Side-chain edits in a minibinder against a DUF2612 domain-containing protein

The target is a DUF2612 domain-containing protein from Alphaproteobacteria, and the sequence used may represent just one domain of it. Its site combines a helix, nearby strands and several loops, with both nonpolar and acidic side chains.

Target sequence: MAGGDRNSSAGGRDGTAKWVGAPIIPGDWFDILPDEASEILTILGEYLRSAELPAFLAQAQLQGMRALELDAYPDWLLIECQAQINSESVVLFNYMFGPTGAILLDGRADALHAFNRLAGINIVGPQAAGECLSFSCGSVRSGLGRFEIIGSIADLYFSQGTTRLQKTAVRRQLKPLRQVQTDESGIVFQTTVRYGTSLFHSLFRVPPAGHVEMLEDHEIEFEATLETELFEGPFRIPAARPL

Starting binder, 94 residues: MSEKEEEKRKKRINAQVAIYKAMRKYFKRMEEEGEEPDEEEMKKKKKEILEAIDDDDSSNEEIRELLFDFMKKFGYPDEDEFNERKASVKKAIK

Predicted structure:
Amino acid sequence: MAGGDRNSSAGGRDGTAKWVGAPIIPGDWFDILPDEASEILTILGEYLRSAELPAFLAQAQLQGMRALELDAYPDWLLIECQAQINSESVVLFNYMFGPTGAILLDGRADALHAFNRLAGINIVGPQAAGECLSFSCGSVRSGLGRFEIIGSIADLYFSQGTTRLQKTAVRRQLKPLRQVQTDESGIVFQTTVRYGTSLFHSLFRVPPAGHVEMLEDHEIEFEATLETELFEGPFRIPAARPL
Amino acid sequence: MSEKEEEKRKKRINAQVAIYKAMRKYFKRMEEEGEEPDEEEMKKKKKEILEAIDDDDSSNEEIRELLFDFMKKFGYPDEDEFNERKASVKKAIK
């Protein structure tokens, strides 16, 4: 059961952002109120000192900030920000906030592996492992975008004109995330992965150190077109225009 | 004074993480219980913690005690859960 969208507005408070897209991964996200978001952005700018990111923060109009707790990273918060960078462009970006500071998520796999080593991660149990898998896939991207763990048809965004029969046919092929094996090397999951416009049935191993391994990868055939996200550096632009 | 400022920034980030995790637990519990959260007291205590981090005369023990008090009062009334989060803060703010 996907819980993230149900609670994306759980805060329901003054200053809740109007988000242009779903969070980078599913989960029980909560909005950070504007006064607190400004404090966090100030700290982030002072800490990172990246020429691109600090300059972006000084000129961008922050529209919202939300956070997610992950059992796999108990000392960290996954932060997502939405910012307007010009009159027509709204972007999402993410960073980890924790013991060694703030780490911008830029889509590179080797940076994620370095982060897991830095965090001293030791994944125990299927819930933490499943979160790590979802986070790792959602945070890493290549030429066609990132790797999304698909739990239900609601996680997919179809192009306009896709029929109900086409959507039903895709839904019938989905294999939601399920643990299928556990051994000393880690926990093995079966799932459906979206990569660009393609869907795959995949097996992944999540070892205690958190460096997720794809064991098997079988593309599934279907008659429908999926909308994709756009990326510019660390920035994510959701697949569909918001209302 | 980049090393000393860097250490303060790391303490501040760690405190912010612990504070927001506790705040989320607090707001969720208040909603479930049908009670109004005491946001004024919570914000006052948060400010006190962050000011202590910026104060060169404050010890790490003092900062941890303020943070533990905040966490227990707002976030983790269950002793077992509090003790788990307490250990994390101790590692981050030695």

The binder meets the site mainly through helix 1, with additions from helices 2 and 4. All structures and effects on binding are computed estimates, presumably reasonable but never measured. Each step edits the reference, the best binder so far, and is compared with it.

The first step, p.Gln16Ala in helix 1, leaves predicted binding about the same. Glutamine only grazes the target's Glu39, Ile40, Ile43 and Phe97, which may be why it is dispensable here, although the variant's placement is uncertain. The starting binder remains the reference.

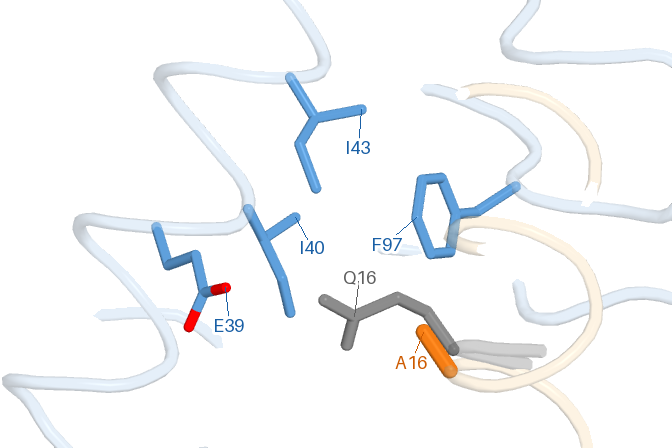
The p.Gln16Ala edit beside Glu39, Ile40, Ile43 and Phe97, with the old side chain gray, the new one orange and target residues blue. Here and below, any dashes link polar atoms that lie close in one sampled model; only those that persist from model to model count as bonds in the text.

With p.Phe27Asp, also in helix 1, the prediction is again level. Aspartate keeps phenylalanine's contact with the target's Arg13 and adds a salt bridge to it. The binder's Tyr20 gains contact with target Phe30, but its Arg24 loses packing against Asp28 and a salt bridge to Glu69. These changes may cancel, and the edit is not kept.

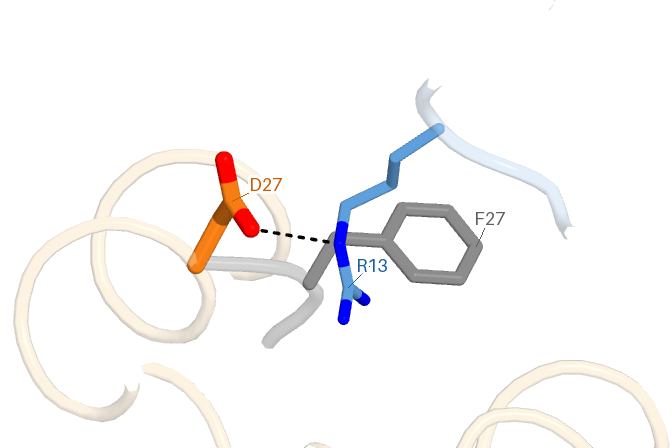
The p.Phe27Asp edit beside target Arg13.

The helix 1 edit p.Val17Met is predicted to bind more weakly. Valine rests against the target's Trp76, Leu77 and Phe97. Methionine is also nonpolar but longer, and may not fit the space, though no reliable pose is available to show this.

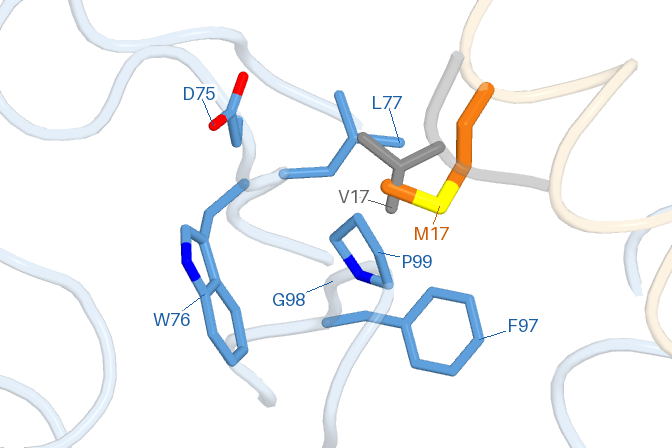
The p.Val17Met edit near target Trp76, Leu77 and Phe97.

One turn earlier, p.Ile13Met makes little difference to predicted binding. Isoleucine lies against the target's Ile43, Phe97, Gly98 and Gly101. This patch may tolerate another nonpolar shape, but the variant cannot be placed with confidence, and isoleucine stays.

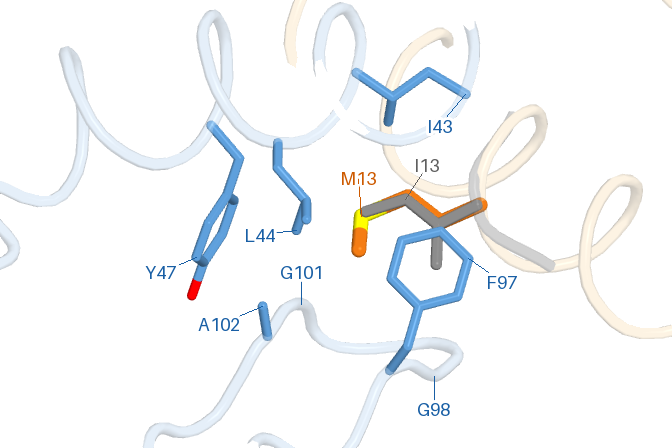
The p.Ile13Met edit near target Ile43, Phe97, Gly98 and Gly101.

Further along helix 1, p.Lys28Ile comes out behind in the prediction. Lysine forms a salt bridge with the target's Asp28, which isoleucine cannot do. That loss is a plausible cause, although the variant's position is unresolved.

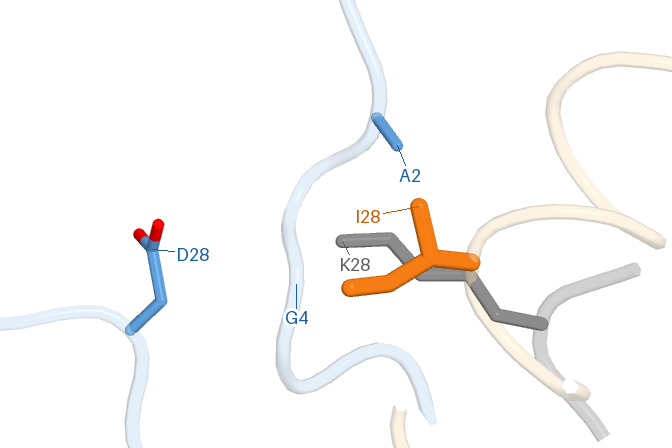
The p.Lys28Ile edit near target Ala2, Gly4 and Asp28.

The charge reversal p.Glu33Lys, in helix 1, is predicted to bind about as well as the reference. Glutamate has no lasting contact with the target, so its charge probably matters little. The variant's pose is uncertain, and it is set aside.

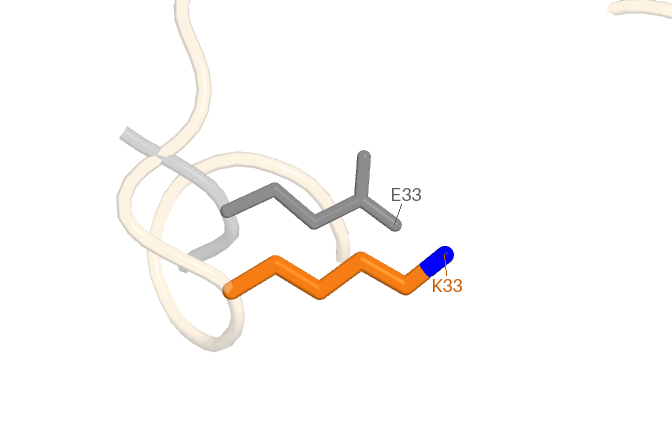
The p.Glu33Lys edit, with no target residue close enough to be drawn.

In helix 4, p.Lys91Arg is predicted to bind more tightly. Lysine makes no persistent contact, whereas arginine forms a salt bridge with the target's Asp75, perhaps helped by its longer reach and broad guanidinium group. The binder's Arg85 also trades a hydrogen bond to the backbone of target Pro74 for a salt bridge with Glu69. This variant becomes the reference.

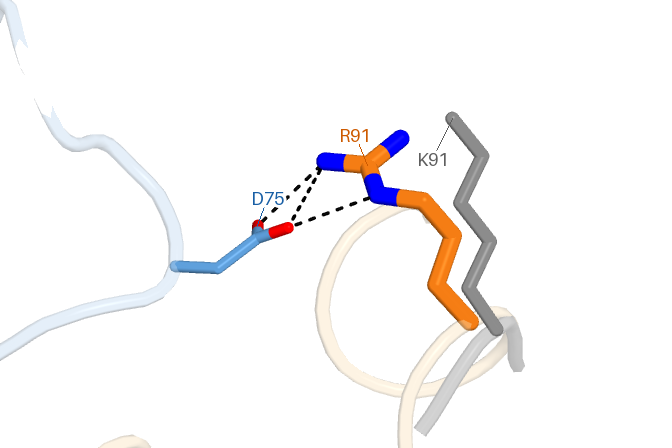
The p.Lys91Arg edit beside target Asp75.

At the same position, p.Arg91Gln comes out far behind in the prediction. Glutamine can form hydrogen bonds but has no charge to pair with the target's Asp75. No dependable pose emerges, so the cause remains an inference.

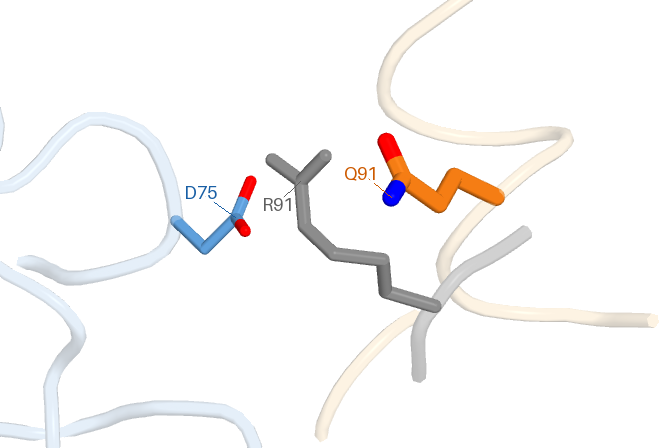
The p.Arg91Gln edit beside target Asp75.

Elsewhere in helix 4, p.Arg85Val is predicted to bind worse. A short, nonpolar valine cannot reproduce arginine's salt bridge with the target's Glu69. This probably accounts for the setback, though the variant's arrangement is unclear.

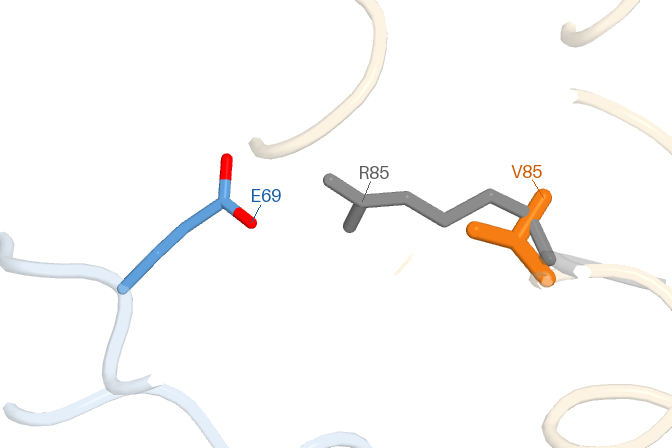
The p.Arg85Val edit beside target Glu69, with the variant laid onto the earlier design's pose.

Between those arginines, p.Ser88Asp is predicted to bind much more weakly. Serine hydrogen bonds to the target's Asp75. Aspartate would replace a donor with a negative charge facing another, so repulsion is likely, but there is no trustworthy pose to confirm it.

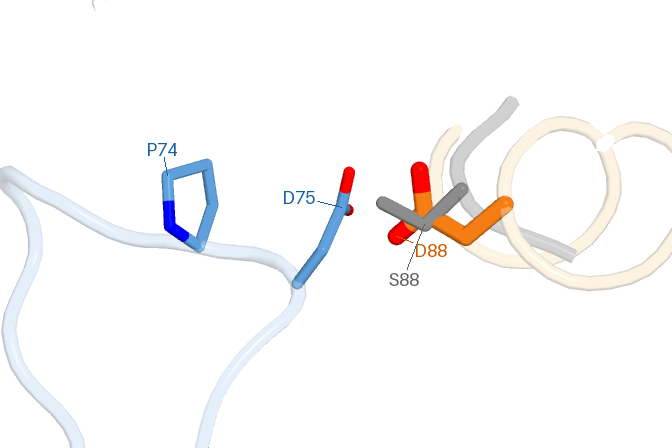
The p.Ser88Asp edit near target Pro74 and Asp75.

Back in helix 1, p.Val17Glu falls far behind in the prediction. In the reference, valine sits against the target's Leu77 and Phe97, where burying a carboxylate would be costly. The variant's placement is doubtful, but this result and that for methionine together suggest a need for a compact, nonpolar residue.

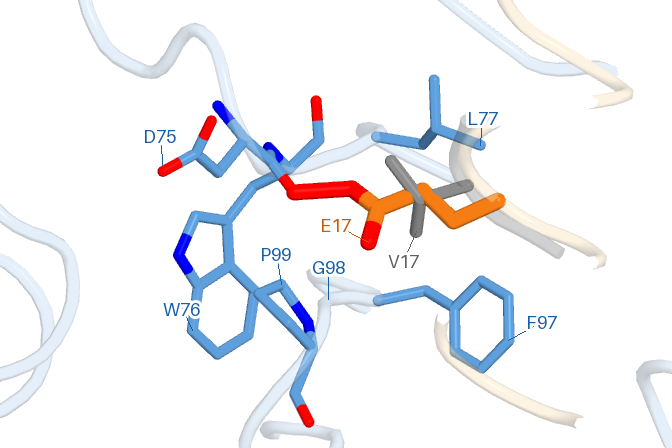
The p.Val17Glu edit near target Trp76, Leu77 and Phe97.

One turn along, p.Tyr20Leu is predicted to bind much more tightly. Leucine retains tyrosine's contacts with the target's Glu36, Ile40 and Leu77 and adds Ile32. The binder's Met23 now meets target Glu36, and its Phe27 meets Leu33. Replacing the bulky ring and its hydroxyl with a smaller aliphatic group may let the helix settle more closely. The edit is carried into the reference.

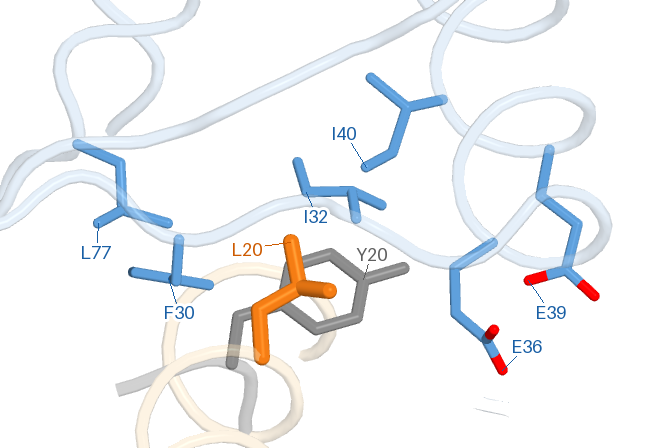
The p.Tyr20Leu edit among target Ile32, Glu36, Ile40 and Leu77.

Earlier in helix 1, p.Arg9Leu comes out ahead in the prediction. Arginine forms a salt bridge with the target's Glu46 and leans on Tyr47. Leucine gives up the bridge but lies against Ile43, Glu46 and Tyr47, while the binder's Asn14 gains packing and a hydrogen bond to the backbone of target Gly98. Nonpolar contact seems worth more here than the ion pair, and the reference takes up this edit.

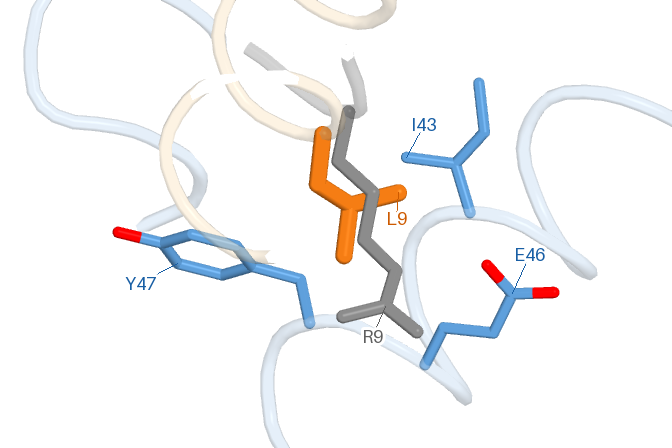
The p.Arg9Leu edit beside target Ile43, Glu46 and Tyr47.

In helix 2, p.Leu50His leaves predicted binding essentially unchanged. Histidine rests against the target's Glu39, which leucine only brushes, and the binder's Arg12 gains a salt bridge to that glutamate. However, the binder's Gln16 and Lys46 lose their bonds to it, and its Ile13 loses contact with target Gly98. Glu39 appears merely to change partners, and leucine is retained.

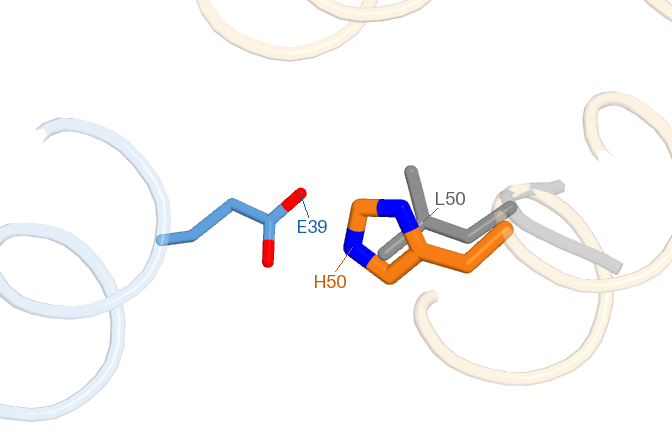
The p.Leu50His edit beside target Glu39.

In helix 4, p.Arg91Thr is predicted to bind far worse. The short, neutral threonine loses the salt bridge with the target's Asp75 and finds no stable substitute. The binder's Asn14 also shifts its packing and hydrogen bond from target Gly98 to Pro99, hinting that the effect spreads across the interface.

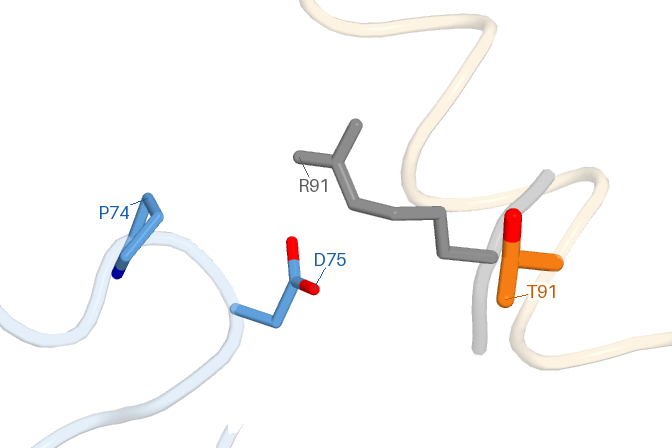
The p.Arg91Thr edit near target Pro74 and Asp75.

The edit p.Arg91His also comes out well behind in the prediction, by a large margin. Histidine, shorter than arginine and mostly uncharged at neutral pH, holds no consistent contact with the target. The bridge to target Asp75 disappears, a likely cause, and the binder's Asn14 again moves from Gly98 to Pro99.

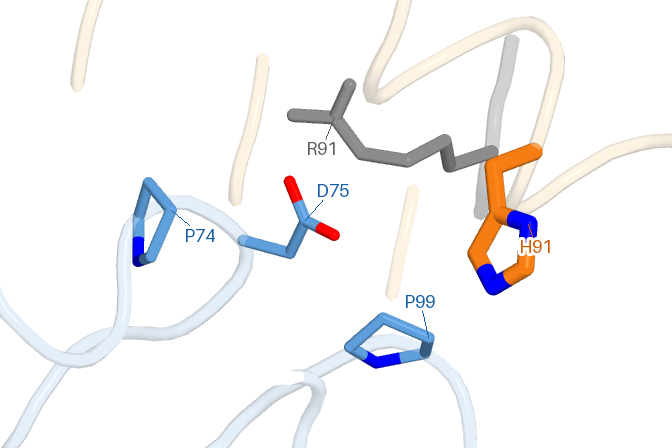
The p.Arg91His edit near target Pro74, Asp75 and Pro99.

With p.Lys21Ile in helix 1, the binder is predicted to bind more weakly. Isoleucine preserves packing against the target's Glu69 and Leu77 but loses lysine's hydrogen bonds to the backbone of Pro74 and Trp76. The binder's Asn14 also loses packing against target Gly98. Lysine's amino group thus seems to supply something that hydrocarbon alone cannot.

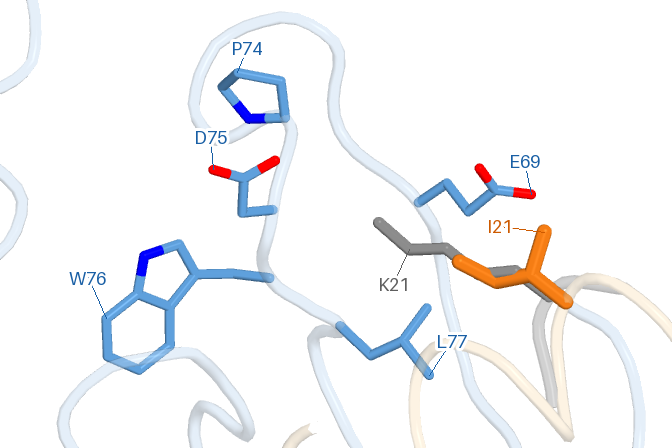
The p.Lys21Ile edit among target Glu69, Pro74, Trp76 and Leu77.

The reversion p.Arg91Lys is predicted to bind worse, though by less than the neutral replacements. In this background lysine does form the salt bridge with the target's Asp75, while the binder's Asn14 gains contact with Pro99 and stops packing against Gly98. The bridge alone therefore does not explain arginine's advantage, which may lie in the geometry of its hydrogen bonds.

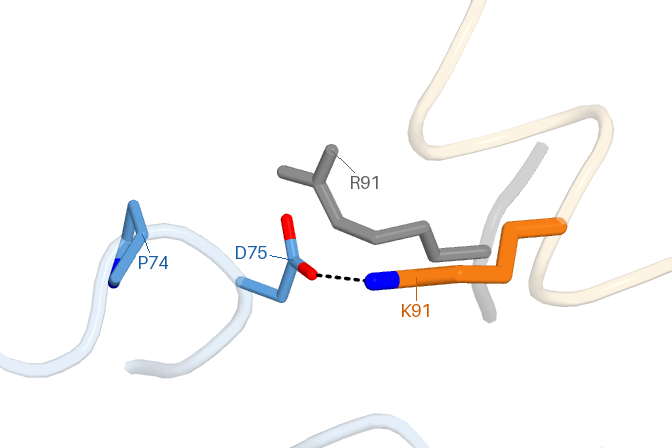
The p.Arg91Lys edit near target Pro74 and Asp75.

The best design overall carries p.Arg9Leu, p.Tyr20Leu and p.Lys91Arg. It is predicted to bind far better than the starting binder, and its interface is modelled with confidence.

Final binder: MSEKEEEKLKKRINAQVAILKAMRKYFKRMEEEGEEPDEEEMKKKKKEILEAIDDDDSSNEEIRELLFDFMKKFGYPDEDEFNERKASVKRAIK

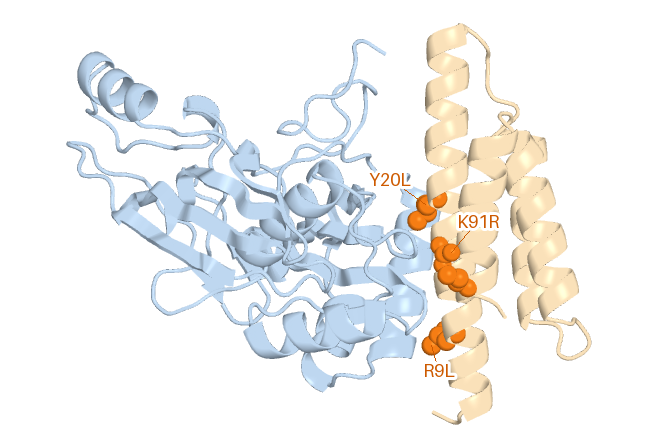
The whole final complex, with the target pale blue, the binder pale orange and the side chains that differ from the start as orange spheres.

Against this target, the predictions favor a nonpolar stripe along binder helix 1. Leu9 covers the target's Ile43 and Tyr47, Ile13 and Val17 meet Phe97, and Leu20 lies against Ile32 and Leu77. Size appears to matter: position 13 tolerates methionine, but position 17 does best with valine and position 20 prefers leucine to tyrosine.

Around this stripe, the predictions favor positive charges and hydrogen bond donors. The binder's Lys21 serves the backbone of target Pro74 and Trp76, Arg85 pairs with Glu69, and Ser88 and Arg91 hold Asp75. The binder's Lys28 is also worth keeping, as may be its untested Arg24 and Lys46, which pair with target acids. The changes to avoid are an acid at binder position 17 or 88, a longer side chain at 17, an aliphatic replacement at 21, 28 or 85, and above all an uncharged residue at 91.